Researcher: The target is a DNA alkylation repair protein from Bacillaceae.

Target sequence: MNSYIQELVNVYSKHTDVEYAEWSKKYLRNQFEFLGIRSPIRRTLTKQFMKEHGLPTESNRKDIILMLWDLPEREYQKAALDILEKEKKNLCAEDMPWLVNLIVSK

Starting minibinder: RRRRRRRRRRRRRRRRRRLRRLLERYLRQYAEIGLKGKRIIEEGPTDDSARRLADILRELYDRAEEFLEELEEELEELQ

Modelled complex:
């Protein structure tokens, strides 16, 4: 597993809540898996992670986002979107096909 | 006894109506965001449309998160 992704997984895995994960899964019709990290905590963890480890480089930005998108738990897709938001001004027309695929795949 | 049963039935009926309205509003709003995304895709690839599509992704995930929060609050009010 990519070292950037592995470190994010390590941070998030320390803050899982199984009961909240099952509640969230139930009410979204079992369509998604969850770690069970409440949003204020998740946002803080992701902000601290990006401060400590930085953002993806231009050469691996797409790959990092796609790897997070392929993880089962929805919090990782939210982390991918946090990263994407920080990188938004760097998006260009060539990114449209994979952005479209993110929308249709989850 | 009869009045208590009638009040409990009215409370359950109001709860079901509120939960149904909450779900219907979420589904409508989620679909509206999806339609915005579809229009952006139809405009074709540009730097601007890529950035706006990233905003659509955020909106979809935020709306789903808001729905779960609203649902949790509604269920707790009836405790």
């Amino acid at each position: 597993m990519n070292s950037y992704i592995q470190e994010l997984v390590n941070v998030y895995s320390k803050h899982t809540d199984v009961e909240y994960a099952e509640w969230s899964k139930k009410y979204l019709r079992n369509q998604f898996e969850f770690l069970g990290i409440r949003s204020p905590i998740r946002r803080t963890l992701t902000k601290q992670f990006m401060k400590e480890h930085g953002l993806p480089t231009e050469s691996n930005r797409k790959d990092i986002i796609l790897m997070l998108w392929d993880l089962p738990e929805r919090e990782y897709q939210k982390a991918a979107l946090d990263i994407l938001e920080k990188e938004k001004k760097n998006l260009c027309a060539e990114d449209m096909p994979w952005l479209v695929n993110l929308i249709v795949s989850k | 006894r009869r009045r208590r049963r009638r009040r409990r039935r009215r409370r359950r009926r109001r709860r079901r109506r509120r939960l149904r309205r909450l779900l219907e509003r979420y589904l409508r709003q989620y679909a509206e965001i999806g339609l915005k995304g579809k229009r952006i895709i139809e405009e074709g690839p540009t730097d601007d449309s890529a950035r706006r599509l990233a905003d659509i992704l955020r909106e979809l995930y935020d709306r789903a998160e808001e729905f779960l929060e609203e649902l949790e609050e509604e269920l707790e009010e009836l405790q």

All structures and binding changes here are computed predictions, unconfirmed by measurement.

Is predicted binding preserved when the binder takes p.Asp47Tyr, p.Tyr61Gln and p.Glu72Val?

Modeller: No, it's greatly reduced. Tyr47 loses aspartate's hydrogen bond to the target's Ala93 backbone, and Val72 gives up a salt bridge to target Arg38. Gln61 hydrogen-bonds to target Arg74 but lacks the ring that lies against it and Gln77. Any of these losses could matter. The start remains the running best.

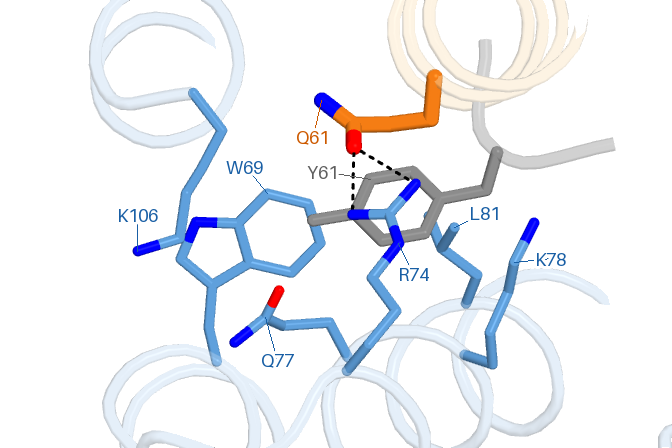
Binder p.Tyr61Gln, old side chain gray and new orange, with target Trp69, Arg74, Gln77 and Leu81 in blue. The close-ups each come from a single predicted structure, whose polar contacts are dashed; some don't hold up in repeat predictions, and the text doesn't count them.

Researcher: Where does p.Ala64Glu with p.Leu71Val stand against the running best?

Modeller: Ahead in predicted binding, so both carry forward. Binder Ala64 only grazes target Arg74, whereas glutamate forms salt bridges with Arg74 and Lys78 and touches Leu28. Val71 keeps leucine's contacts with target Trp23 and Tyr27, so the new charge pairing is the likelier cause.

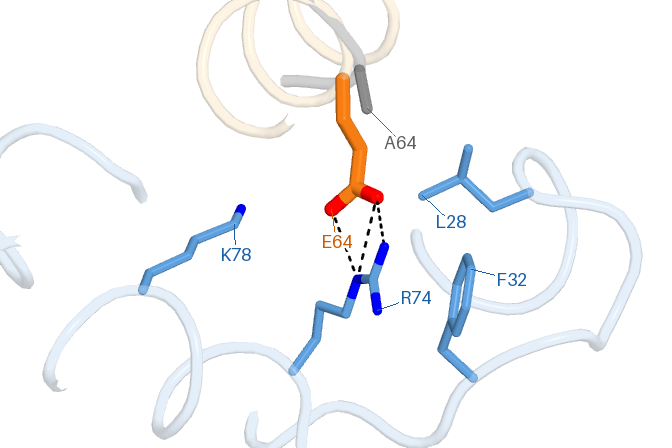
Binder p.Ala64Glu with target Leu28, Phe32, Arg74 and Lys78.

Researcher: Good or bad for binding: p.Ile40Val with p.Tyr61Trp?

Modeller: Bad, the prediction says. Binder position 40 skims target Met96 either way. Trp61 keeps tyrosine's neighbours and reaches target Lys106, but loses the hydrogen bond Tyr61 now makes to target Arg74. That loss or the extra bulk may be responsible.

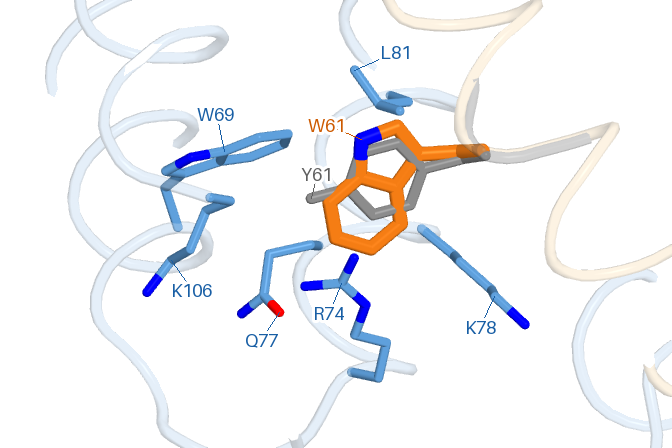
Binder p.Tyr61Trp with target Trp69, Arg74 and Lys106.

Researcher: Tell me plainly whether p.Leu57Ile, p.Glu65Asp and p.Leu75Gln help or harm.

Modeller: Neither, really, as modelled, and level designs aren't carried forward. Ile57 stays in a hydrophobic patch, trading target Trp69 for Leu99. The shorter Asp65 keeps salt bridges to target Arg43 and Lys78 but not Arg42. Gln75 still touches target Trp23 and hydrogen-bonds to Tyr27.

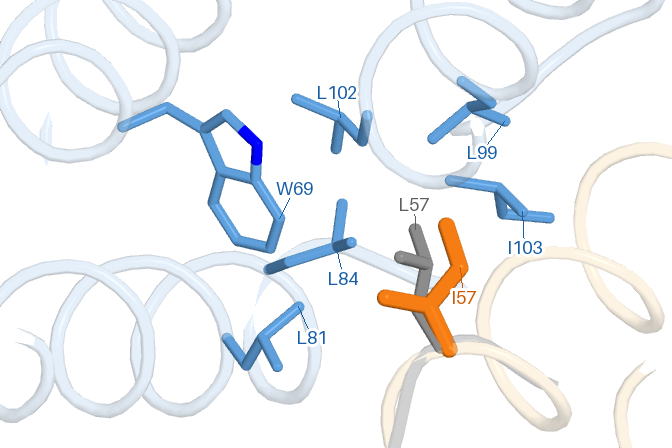
Binder p.Leu57Ile with target Trp69, Leu81, Leu99, Leu102 and Ile103.

Researcher: Does binding hold up with p.Glu64Arg and p.Leu75Gln?

Modeller: No, it's predicted to fall sharply. Arg64 touches target Phe32, but forfeits the salt bridges to Arg74 and Lys78 and puts positive charge beside Arg74. Gln75 loses target Tyr27. Since p.Leu75Gln also appears in the previous, level design, the charge reversal is the main suspect.

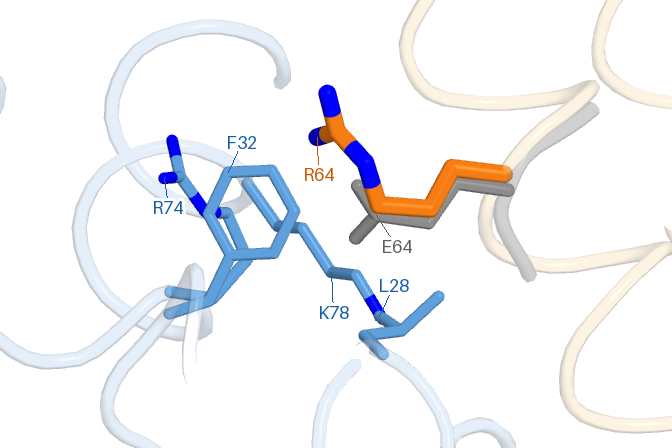
Binder p.Glu64Arg with target Phe32, Arg74 and Lys78.

Researcher: How does p.Leu27Ala with p.Glu64Tyr compare with the running best?

Modeller: Far behind in computed binding. Tyr64 still rests against target Leu28 and Arg74 but cannot form salt bridges, while Ala27 loses only a faint touch on target Arg29. This suggests that filling the space at binder position 64 is no substitute for negative charge.

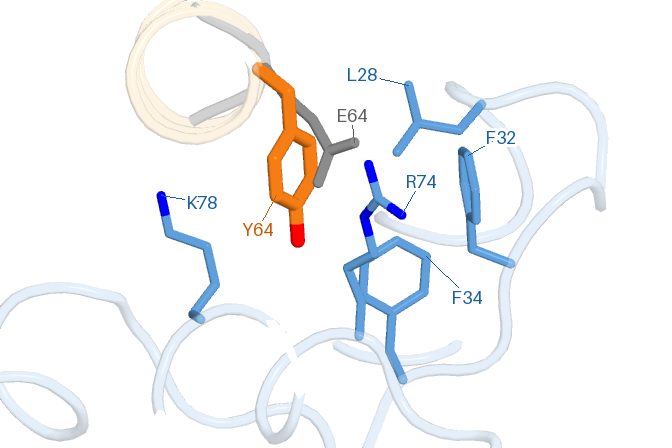
Binder p.Glu64Tyr with target Leu28, Arg74 and Lys78.

Researcher: Are p.Leu53Ile and p.Glu64Lys good or bad together?

Modeller: Very bad for predicted binding. Lys64 finds no stable contact where glutamate pairs with the target's basic residues. Ile53, branched nearer the backbone than leucine, keeps target Met96 and Leu99 but loses Val100 and Ile103. Both charge pairing and hydrophobic contact suffer, and their shares can't be separated.

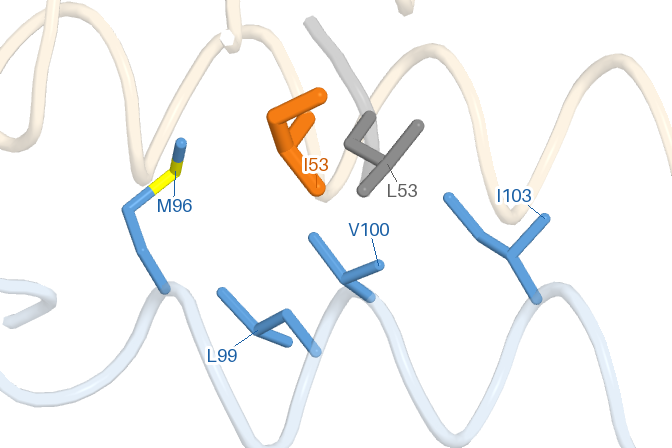
Binder p.Leu53Ile with target Met96, Leu99, Val100 and Ile103.

Researcher: Do p.Ile40Phe, p.Gly44Met and p.Val71Trp help or harm?

Modeller: They harm modelled binding badly. Phe40 makes firmer contact with target Met96, while Met44 finds no lasting partner. Trp71 keeps target Tyr27 but loses Trp23, which binder Glu72 also stops touching. The large ring may fit poorly, or the binder's loop may need glycine's flexibility; the contacts don't settle it.

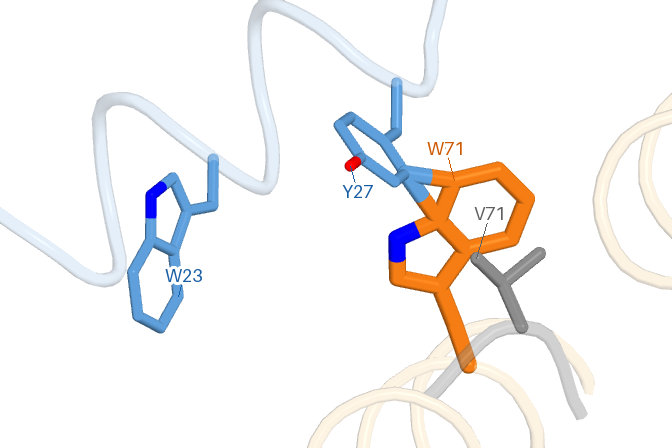
Binder p.Val71Trp with target Trp23 and Tyr27.

Researcher: Is binding preserved with p.Leu27Asp, p.Arg51Gln and p.Glu69Ser?

Modeller: Yes, essentially, in the prediction. Asp27 gains a salt bridge to target Arg29, Gln51 still leans on target Lys88, and Ser69 loses only a marginal contact with target Ser39. The new bridge brings no evident net gain, and the running best stands.

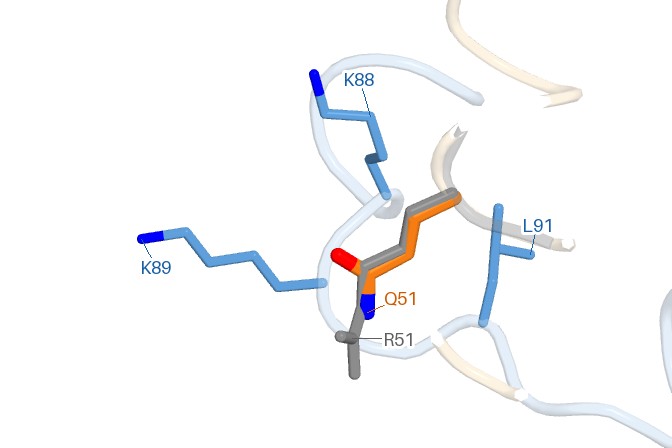
Binder p.Arg51Gln with target Lys88, Lys89 and Leu91.

Researcher: Where do p.Arg51Glu and p.Tyr61Phe leave the design?

Modeller: Level with the running best in predicted binding. Glu51 lies against target Lys88 just as arginine does, despite the reversed charge. Phe61 keeps tyrosine's ring contacts without the hydrogen bond to target Arg74. That bond therefore looks dispensable, and is a less convincing explanation for the Trp61 design's decline.

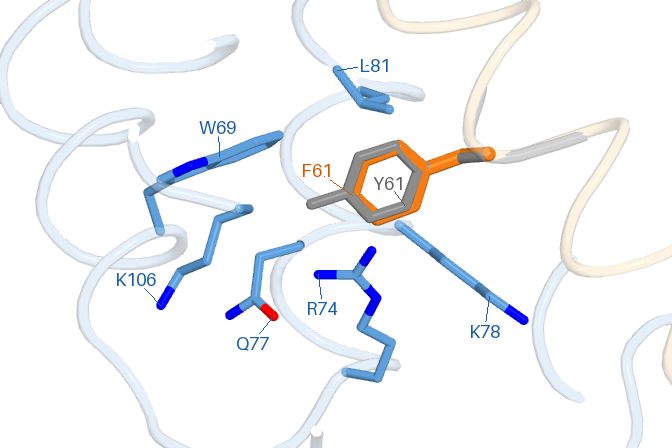
Binder p.Tyr61Phe with target Trp69, Arg74, Gln77, Lys78 and Leu81.

Researcher: Good or bad: p.Thr46Ser with p.Arg51Lys?

Modeller: Neither, by the prediction. Like threonine, Ser46 in the binder's loop only brushes target Cys92, Ala93 and Met96. Lys51 keeps target Lys88 and adds Lys89. Both substitutions are conservative, and binder position 51 again seems tolerant.

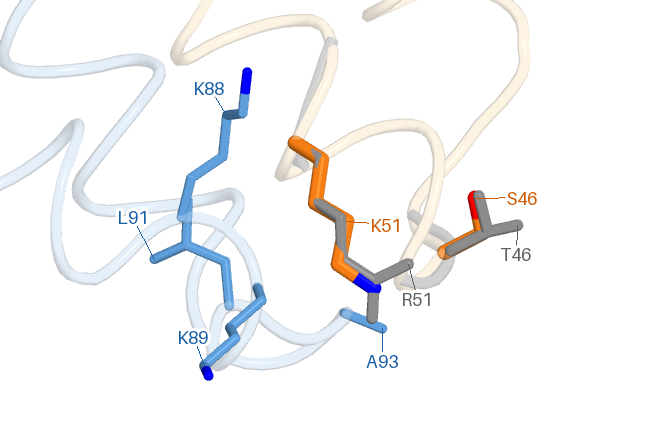
Binder p.Arg51Lys and p.Thr46Ser with target Lys88, Lys89, Leu91 and Ala93.

Researcher: Tell me whether p.Arg58Ile, p.Glu65Asp and p.Leu75Gln help or harm.

Modeller: Neither, really, for expected binding. Ile58 touches target Glu85 and surrenders arginine's salt bridge to Asp82 and hydrogen bond to the Leu81 backbone. It also removes a positive charge near target Arg42, which may compensate. Asp65 again bridges to target Arg43 and Lys78, and Gln75 retains only target Tyr27, through a hydrogen bond.

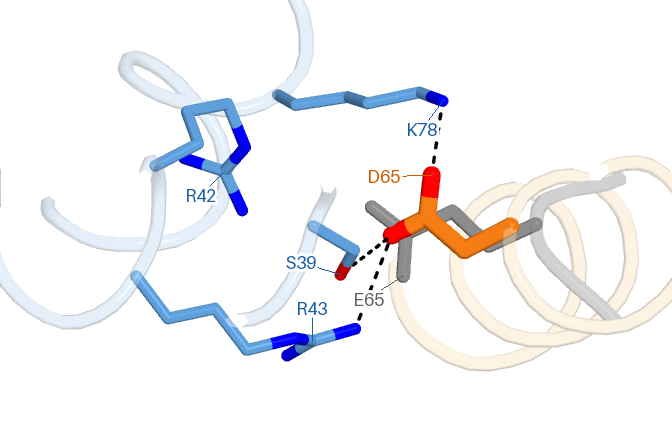
Binder p.Glu65Asp with target Ser39, Arg42, Arg43 and Lys78.

Researcher: Is binding maintained with p.Gly44Ile and p.Pro45Trp?

Modeller: Yes, it's computed to be about the same. Ile44 has no settled contact, while Trp45 leaves target Ala93 and spreads over Met96, Pro97 and Val100. The loop apparently manages without glycine, which shifts suspicion in the earlier Met44 design toward binder Trp71 or Phe40.

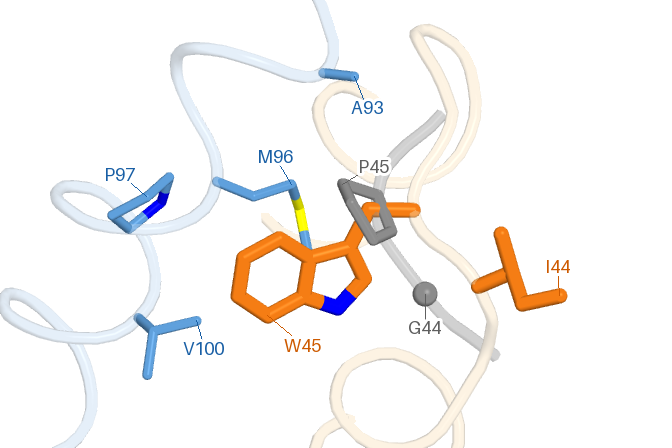
Binder p.Pro45Trp and p.Gly44Ile with target Ala93, Met96, Pro97 and Val100.

Researcher: Where does a design with p.Thr46Ser, p.Asp47Asn and p.Glu65Asp stand?

Modeller: Level with the running best, as predicted. Asn47 preserves the contact with target Cys92 and the hydrogen bond to the Ala93 backbone, neither of which requires a charge. Binder Ser46 remains peripheral, and Asp65 again loses its bridge to target Arg42.

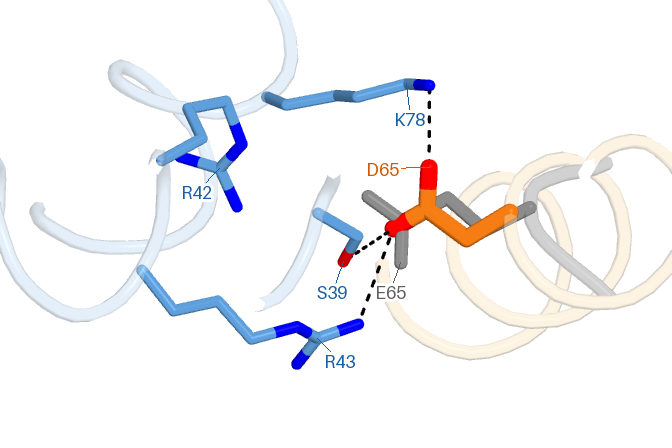
Binder p.Glu65Asp with target Ser39, Arg42, Arg43 and Lys78.

Researcher: Good or bad for binding: p.Leu19Ile, p.Leu23Tyr and p.Glu65Asp?

Modeller: Good, in the prediction, and this becomes the running best. On the binder's first helix, Ile19 settles against target Tyr27, which leucine hardly reaches, and Tyr23 offers an aromatic ring in place of leucine against target Arg29. Binder Phe67 also gains contact with target Tyr27. Asp65 behaves as it does in the level designs, so the first-helix substitutions probably contribute, though neither is tested alone.

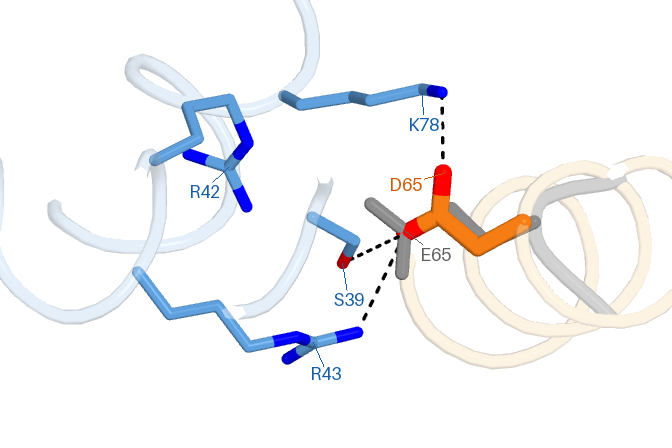
Binder p.Glu65Asp with target Ser39, Arg42, Arg43 and Lys78.

Researcher: Do p.Leu68Phe and p.Glu72Lys help or harm?

Modeller: Neither, really, in modelled binding. Phe68 adds target Phe34 to its neighbours Trp23, Ser24 and Leu28. Lys72 hydrogen-bonds to target Tyr20, but replaces the salt bridge to Arg38 with a close like charge. Gains and losses may cancel, and neither substitution is kept.

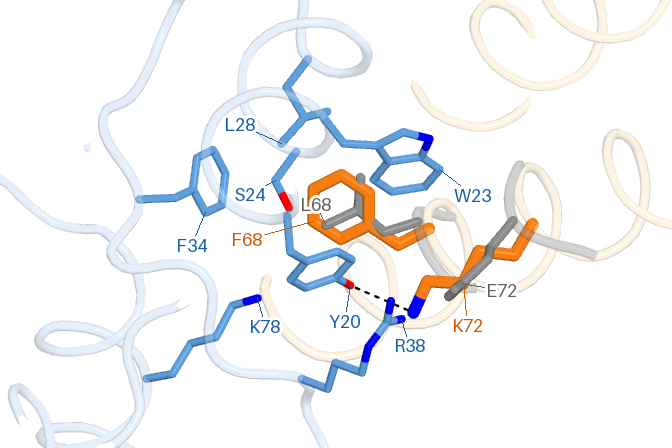
Binder p.Leu68Phe and p.Glu72Lys with target Tyr20, Trp23, Phe34 and Arg38.

Researcher: Which design is best overall?

Modeller: The one carrying p.Leu19Ile, p.Leu23Tyr, p.Ala64Glu, p.Glu65Asp and p.Leu71Val. It is predicted to bind better than the start, with a confidently modelled interface.

Final sequence: RRRRRRRRRRRRRRRRRRIRRLYERYLRQYAEIGLKGKRIIEEGPTDDSARRLADILRELYDREDEFLEEVEEELEELQ

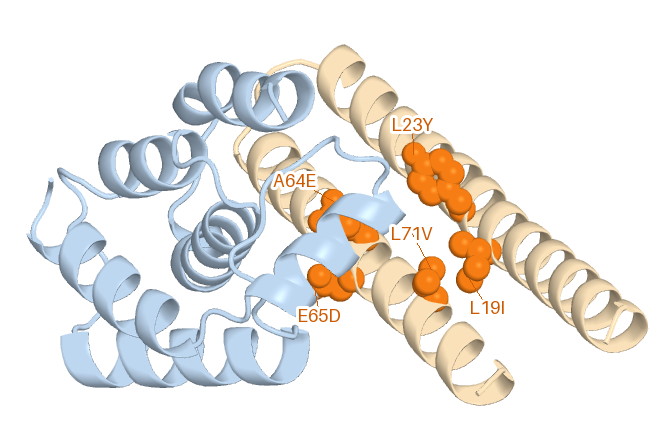
The final complex, target pale blue and binder pale orange, with side chains that differ from the start as orange spheres.

Researcher: What does this target want from a binder?

Modeller: The predictions favor a second helix that presents acids to the target's basic patch. The clearest case is binder Glu64, facing target Arg74 and Lys78; designs with arginine, lysine or tyrosine there all fall far behind, though each carries another substitution. Binder position 65 accepts either acid beside target Arg43 and Lys78.

They also favor hydrophobic side chains of fitting size: leucine at binder 53 against target Met96, Leu99, Val100 and Ile103, leucine or isoleucine at 57, and tyrosine or phenylalanine at 61. Binder Ile19, Phe67, Leu68 and Val71 cover the target's Trp23, Tyr27 and Leu28 patch, with binder Tyr23 against neighbouring Arg29.

Binder positions 45, 46, 51, 58 and 75 appear tolerant. The predictions argue against removing the acid at 64 and, less certainly because substitutions come together, against tryptophan at 61 or 71, isoleucine at 53, and losing the ring at 61 along with the polar contacts at 47 and 72.